# Nanobody substitutions against a YopX protein domain-containing protein

Target, a YopX protein domain-containing protein: MKIGTDKNGKEIKIGDVLLYRELVGTEVEDEGDEVEYEEFDHYIQVLEKDNEVIVCDLDSDEWWFLHQFSFSDYKIVSDY

Starting nanobody (VHH): EVQLVESGGGLVQAGGSLRLSCVASGITALPYIMAWYRQPPGNERDWVATIIGGSTTYADSVKGRFTVSRDNAKNTLYLQMNSLEPEDTATYYCWDKTFDIWGQGTLVTVSS

Predicted complex (target, then binder):
């Protein structure tokens, strides 16, 4: 069963951990409309539980069935 | 159902070595964040080591003597224990953060 591909087109496998690094811009009040950015890292792991592929958030207890999840902003973390 | 089962415990002389195994079932790959804990007789459960992917951290009392590793092909987490001391006597448990599952434990007894 094909799980999907990450944002770079790399095939996702059971056990893979993926990262989405969100950049959030905030206007700086003292400098007019100048924008500063903060990074927020979102990690997930693809697992197979009871013959069902699920996507587990590594920073909370949230999880999704495969069809409920989009990998389009995620890249596979190769050092796992 | 996801289960963790520890094994490899037993009686060993001080200065000896043991390798504990934690086999995960009900899932095809090991969760990214797992840990080893131990409970000495009559005492609280104490943290021993954590593995996050390929990165490991250890309690001060076991650094340099204990090593955590994972074998994703066997769905198994290991604890290699060297230079064992009587104070290492405890029931050892593995734990997984994703499902918050504990194993039933494996008893290690270190005699002098």
């Amino acid at each position: 069963m094909k799980i999907g591909t990450d944002k770079n087109g790399k095939e996702i496998k059971i056990g893979d951990v993926l990262l989405y690094r969100e950049l959030v811009g905030t206007e700086v009040e003292d400098e007019g409309d100048e924008v500063e950015y903060e990074e927020f890292d979102h990690y997930i792991q693809v697992l197979e539980k009871d013959n069902e592929v699920i996507v587990c958030d590594l920073d909370s207890d949230e999880w999704w069935f495969l069809h409920q999840f989009s990998f389009s902003d995620y890249k596979i973390v190769s050092d796992y | 159902e996801v289960q963790l089962v520890e094994s490899g415990g037993g009686l060993v002389q001080a200065g000896g070595s043991l390798r504990l195994s934690c086999v995960a079932s009900g899932i095809t790959a090991l969760p990214y964040i797992m840990a080893w804990y131990r409970q000495p007789p009559g005492n609280e459960r104490d943290w021993v080591a954590t593995i996050i992917g390929g990165s490991t951290t250890y309690a001060d009392s076991v650094k340099g003597r204990f090593t955590v590793s994972r074998d994703n092909a066997k769905n198994t987490l290991y604890l290699q224990m060297n230079s064992l001391e009587p104070e290492d006597t405890a029931t050892y448990y593995c734990w997984d953060k994703t499902f918050d599952i504990w194993g039933q434990g494996t008893l290690v007894t270190v005699s002098s």

The site combined hydrophobic strand residues of the target (Leu47, Ile54, Cys56) with polar neighbours (Gln45, Glu48, Lys49) and loop residues including Ile14, Asp50, Leu58 and Tyr80. The starting binder met it mainly through CDR1, CDR3 and its N-terminus. Numbering is sequential along each chain and follows no antibody scheme.

All structures and outcomes here were computed predictions, not laboratory measurements. Each round altered the best design so far, called the reference.

## Round 1

The substitutions were p.Tyr32Ile and p.Thr98Phe. In CDR1, Tyr32 had touched target Val17, Leu58 and Tyr80, with a backbone hydrogen bond to Gln45. In CDR3, Thr98 had touched target Cys56.

Compared with the reference, this binder showed a predicted loss of affinity. It could not be placed reliably, so contacts offered no explanation.

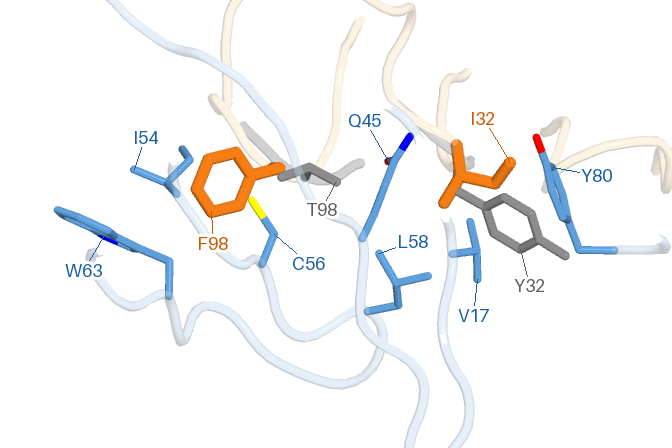
Substitutions p.Tyr32Ile and p.Thr98Phe near target Cys56, Leu58 and Tyr80, with old side chains gray, new ones orange and target residues blue. Throughout, dashed lines are the polar contacts of just the one model drawn; some don't hold up in repeat predictions, and the text doesn't count them.

## Round 2

In CDR1, p.Ile27Thr replaced a residue lying against target Lys49, and p.Tyr32Phe removed the hydroxyl from the ring beside target Tyr80.

The variant was expected to keep roughly the reference's affinity and was not adopted. It docked differently: Thr27 met target Val24, while Phe32 met target Tyr20, Glu22 and Tyr74. These contacts may have compensated for the original ones.

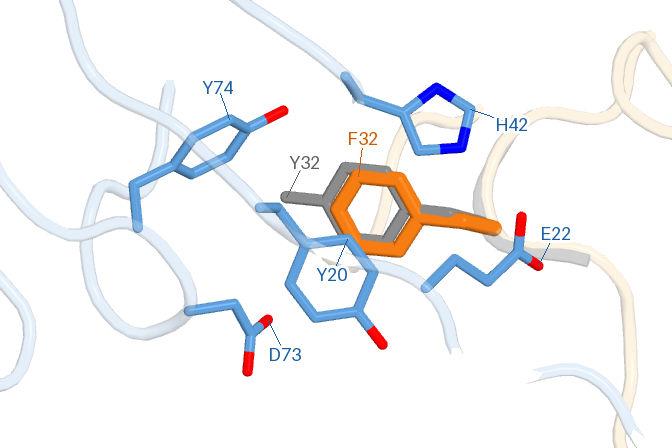
Substitution p.Tyr32Phe near target Tyr20, Glu22 and Tyr74, with the old binder overlaid on the new pose.

## Round 3

Two side chains grew through p.Ala29Leu and p.Phe99Trp. Ala29 in CDR1 had touched target Ile14, and Phe99 in CDR3 had rested on target Leu47, Lys49 and Ile54.

All told, the variant was predicted to bind far more weakly. No dependable binding arrangement emerged, and crowding at either position was only a possible cause.

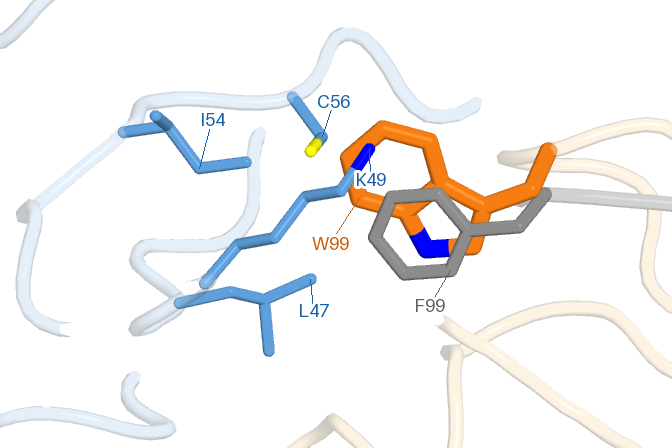
Substitution p.Phe99Trp beside target Leu47, Lys49, Ile54 and Cys56.

## Round 4

Here p.Ile27Asn put an amide at the contact with target Lys49, while p.Tyr32Phe again altered the ring beside target Val17, Leu58 and Tyr80.

Per the model, the pair probably lowered affinity, and its placement was uncertain. Only binder position 27 differed from round 2, suggesting that alongside Phe32, branched threonine stood in for isoleucine better than the more polar asparagine.

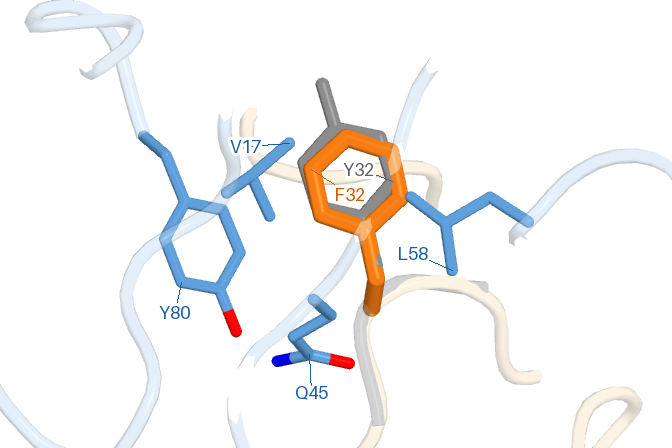
Substitution p.Tyr32Phe near target Val17, Leu58 and Tyr80, with the variant overlaid on the earlier pose.

## Round 5

With p.Tyr32Val and p.Phe99Arg, the binder exchanged two aromatic residues, the first against target Leu58 and Tyr80, the second against target Leu47, Lys49 and Ile54.

Relative to the reference, computed affinity fell sharply. The complex was unresolved, although arginine would plausibly be unwelcome on a hydrophobic patch beside a lysine.

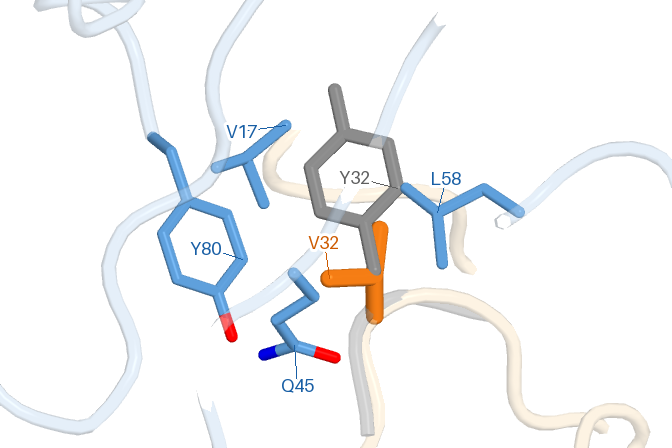
Substitution p.Tyr32Val near target Val17, Leu58 and Tyr80, with the variant superimposed on the earlier pose.

## Round 6

This round paired p.Gly26Trp with p.Ala29Ile in CDR1. Gly26 had shared a backbone hydrogen bond with target Asp50, and Ala29 had touched target Ile14.

The variant was expected to hold about the same affinity, so the reference stayed. In a different pose, Trp26 lay against target Glu27 and Glu29, while Ile29 found no stable partner. The tie therefore said little about room at the original site.

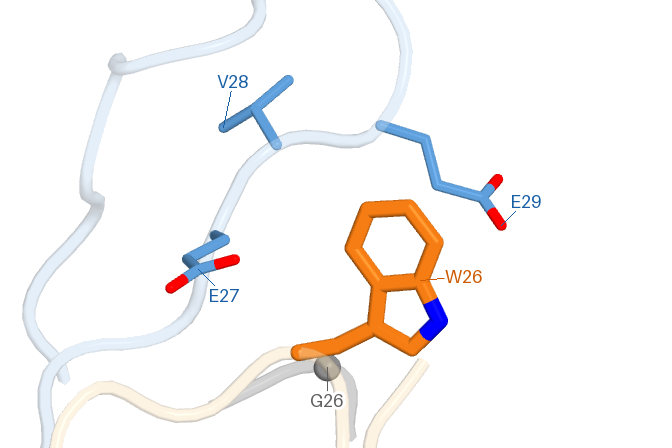
Substitution p.Gly26Trp near target Glu27, Val28 and Glu29, with the old binder overlaid on the new pose.

## Round 7

The substitution p.Tyr32Ala removed the ring touching target Val17, Leu58 and Tyr80, while p.Thr98Phe added one at the contact with target Cys56.

Overall, modelled binding was about the same, and the reference stood. Ala32 retained target Gln45 and Leu58, and Phe98 covered target Cys56, Asp57 and Leu58. Binder Ile52 and Gly54 reached target Tyr80, but CDR1 lost its packing against target Lys49 and its backbone bond with Glu48. Only position 32 differed from round 1, so alanine suited it better than isoleucine here, perhaps by letting CDR2 approach.

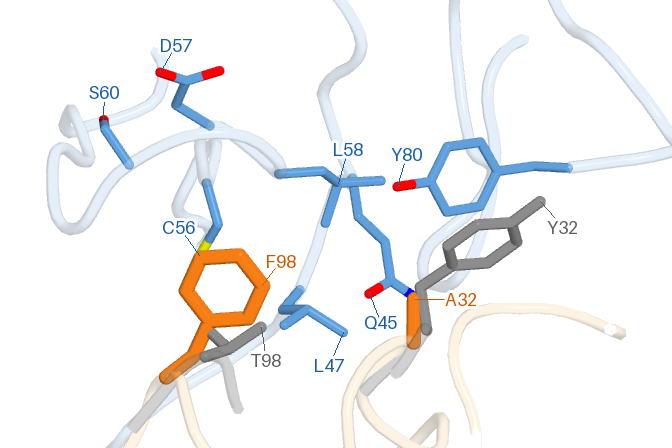
Substitutions p.Tyr32Ala and p.Thr98Phe among target Gln45, Cys56, Leu58 and Tyr80.

## Round 8

Next came p.Ala29Pro and p.Thr98Met, replacing small residues that had touched target Ile14 and Cys56, respectively.

Per the model, the pair boosted affinity greatly, and this variant became the reference. Pro29 contacted target Ile14, Gly15, Leu47 and Tyr80, while Met98 spanned target Cys56 and Asp61. Binder Phe99 traded target Leu47 for Cys56 and Trp63, and binder Ile27 picked up that leucine.

Proline may have stiffened CDR1 while flexible methionine fitted the surface, outweighing hydrogen bonds lost by binder Thr28 and Leu30. Neither substitution was tested alone.

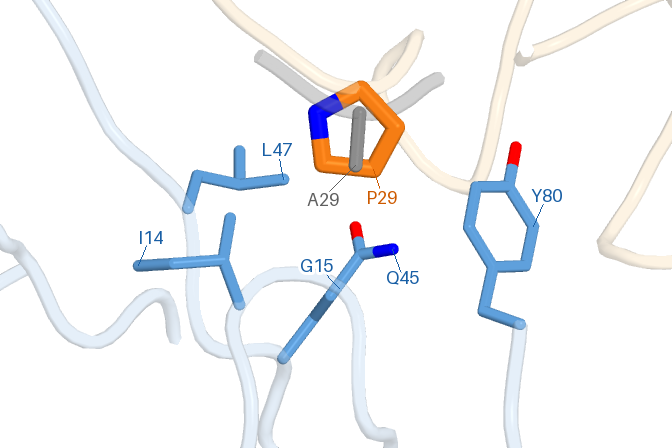
Substitution p.Ala29Pro beside target Ile14, Gly15, Leu47 and Tyr80.

## Round 9

The substitutions were p.Gly26His and p.Phe99Tyr. Gly26 had bonded to the backbone of target Asp50, and Phe99 had sat against target Lys49, Ile54, Cys56 and Trp63.

Against the new reference, this binder showed a large predicted loss of affinity and had no trustworthy pose. Burying a hydroxyl or losing glycine's flexibility could have been responsible.

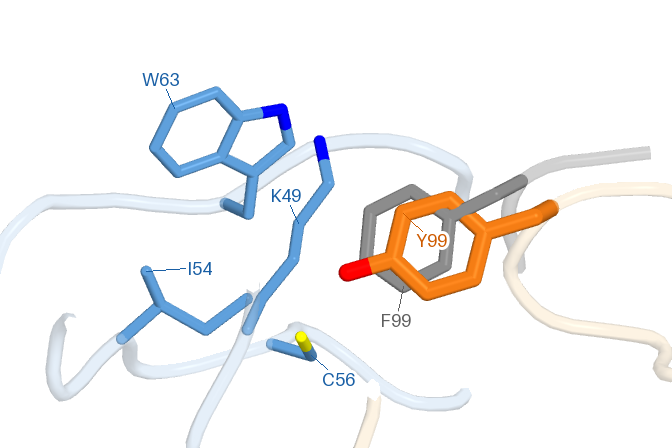
Substitution p.Phe99Tyr among target Lys49, Ile54, Cys56 and Trp63.

## Round 10

In CDR2, p.Gly53Arg replaced a residue that only grazed target Tyr80, while p.Phe99Ile removed the CDR3 ring beside target Ile54 and Trp63.

The variant was expected to lose much of its affinity. Its position remained unclear. Isoleucine may have covered the patch less well than a flat ring, or arginine may have lacked room.

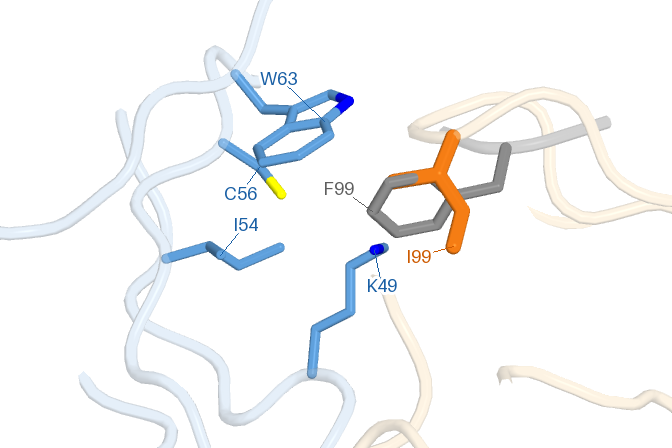
Substitution p.Phe99Ile among target Lys49, Ile54, Cys56 and Trp63.

## Round 11

CDR1 received p.Leu30Ile and p.Tyr32Ala. The backbone of Leu30 had bonded to target Tyr80, and Tyr32 had contacted target Val17, Gln45, Leu58 and Tyr80.

All told, the variant was predicted to bind more strongly, and it became the reference. Ile30 merely brushed target Gln45, whereas Ala32 kept its backbone bond to that residue and still touched target Leu58 and Tyr80. Binder Pro31 gained target Leu47. Target Tyr80 left binder Pro29 and Arg70 and engaged binder Ile52 and Gly54.

The same CDR2 contacts had appeared in round 7, suggesting that alanine made room for them, although Ile30 may have shared in the gain.

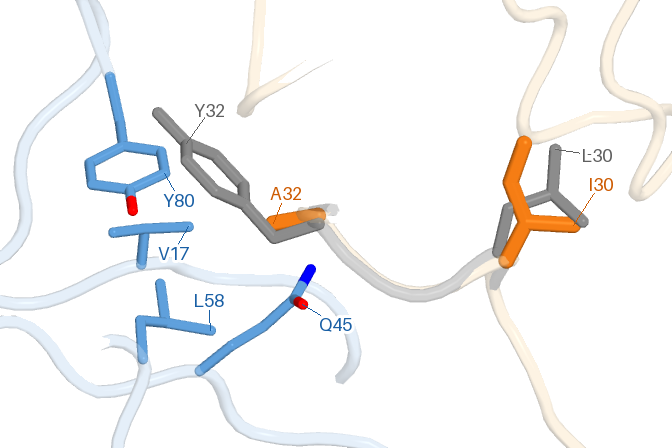
Substitutions p.Tyr32Ala and p.Leu30Ile near target Val17, Gln45, Leu58 and Tyr80.

## Round 12

This round combined p.Ser55Tyr and p.Met98His. Ser55 in CDR2 had scarcely reached target Tyr80, and Met98 had lain against target Cys56 and Asp61.

According to the model, the pair lowered affinity steeply. Tyr55 made no lasting contact, and binder Ala32 lost target Tyr80. His98 added hydrogen bonds to the backbone of target Asp57 and Ser60, which perhaps failed to repay the cost of burying a polar ring.

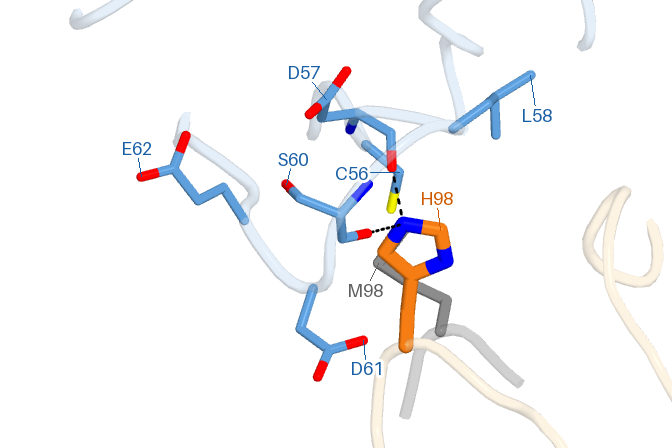
Substitution p.Met98His near target Cys56, Asp57, Ser60 and Asp61.

## Round 13

Aromatic rings entered through p.Ala32Phe, where alanine had touched target Leu58 and Tyr80, and p.Met98Phe, where methionine had touched target Cys56 and Asp61.

Compared with the reference, the binder showed a large computed drop in affinity. Phe32 reached target Val17 and Phe98 reached target Trp63, but binder Pro31, Ile52 and Phe99 lost target Leu47, Tyr80 and Cys56, respectively. The rings seemed to gain contacts at their neighbours' expense.

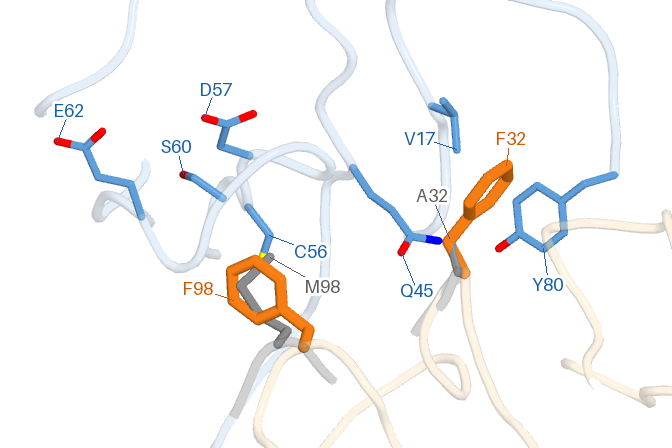
Substitutions p.Met98Phe and p.Ala32Phe near target Val17, Gln45, Cys56 and Tyr80.

## Round 14

Here p.Gly54Ile changed the CDR2 residue bonded to the backbone of target Tyr80, and p.Met98His again changed the contact with target Cys56 and Asp61.

The variant was expected to lose affinity heavily. Binder Ile54 kept the backbone bond and leaned on target Tyr80, which binder Ala32 no longer touched. His98 repeated its hydrogen bonds. The parallel with round 12 cast suspicion on histidine without isolating it.

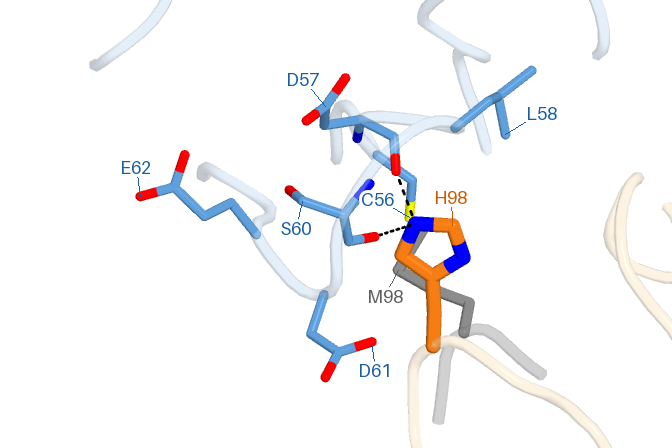
Substitution p.Met98His beside target Cys56, Asp57, Leu58 and Ser60.

## Round 15

The pair was p.Ile52Lys and p.Phe99Tyr. Ile52 in CDR2 had rested on target Tyr80, and Phe99 on target Lys49, Ile54, Cys56 and Trp63.

Overall, predicted binding was far weaker, with no reliable docking. Both changes brought polar groups into hydrophobic contacts, a plausible cost that echoed Tyr99 in round 9.

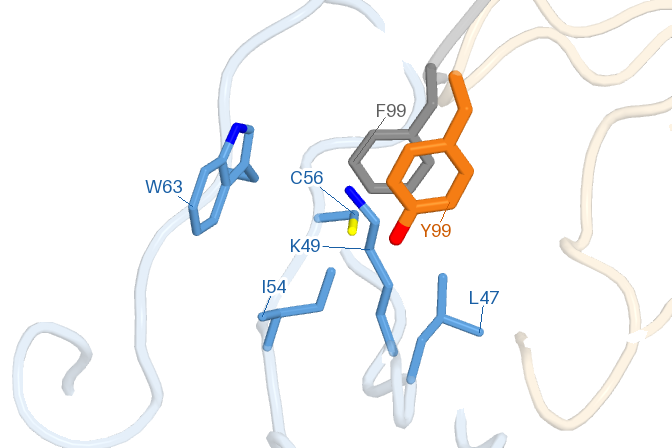
Substitution p.Phe99Tyr near target Leu47, Lys49, Ile54 and Trp63.

## Round 16

CDR2 received p.Gly53Met and p.Ser55Phe, both at positions that had only skimmed target Tyr80.

Per the model, the pair probably reduced affinity. Met53 reached target Val17, Tyr43 and Tyr80, while Phe55 had no consistent partner. Target Tyr80 regained binder Arg70 but lost its packing with binder Ile52 and its backbone bond with Gly54, suggesting that the added bulk displaced the loop.

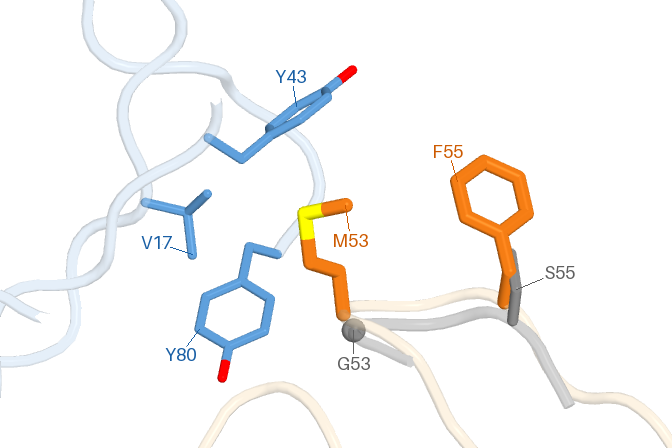
Substitutions p.Gly53Met and p.Ser55Phe near target Val17, Tyr43 and Tyr80.

## The final design and what the target favored

The best design came from round 11: EVQLVESGGGLVQAGGSLRLSCVASGITPIPAIMAWYRQPPGNERDWVATIIGGSTTYADSVKGRFTVSRDNAKNTLYLQMNSLEPEDTATYYCWDKMFDIWGQGTLVTVSS

It carried p.Ala29Pro, p.Leu30Ile, p.Tyr32Ala and p.Thr98Met. Its interface was modelled confidently, and its predicted binding was far stronger than the starting nanobody's.

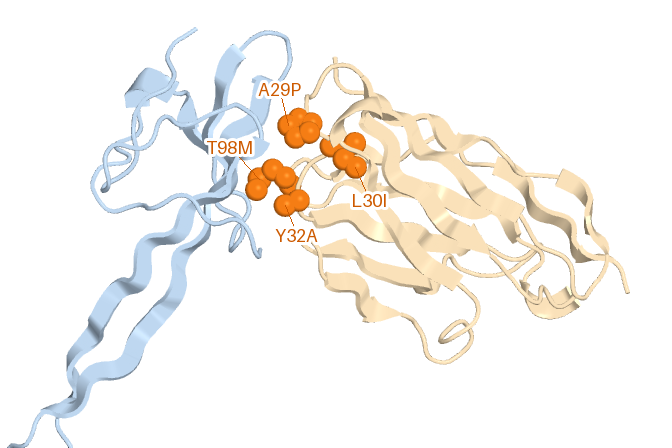
The final complex, with the target pale blue, the binder pale orange and side chains differing from the start as orange spheres.

The predictions favored compact hydrophobic side chains supported by backbone hydrogen bonds. In CDR1, Gly26, Thr28 and Ala32 bonded to target Asp50, Glu48 and Gln45, respectively, while Ile27, Pro29 and Pro31 gathered on target Leu47. A small residue at binder position 32 appeared to let Ile52 and Gly54 engage target Tyr80. In CDR3, the preferred pair was flexible Met98 against target Cys56 and Asp61, and Phe99 against target Lys49, Ile54, Cys56 and Trp63.

The predictions argued against replacing binder Phe99, exchanging Met98 for a ring, or adding bulk or charge to CDR2. Because substitutions always came in pairs, these position-by-position preferences remained inferences.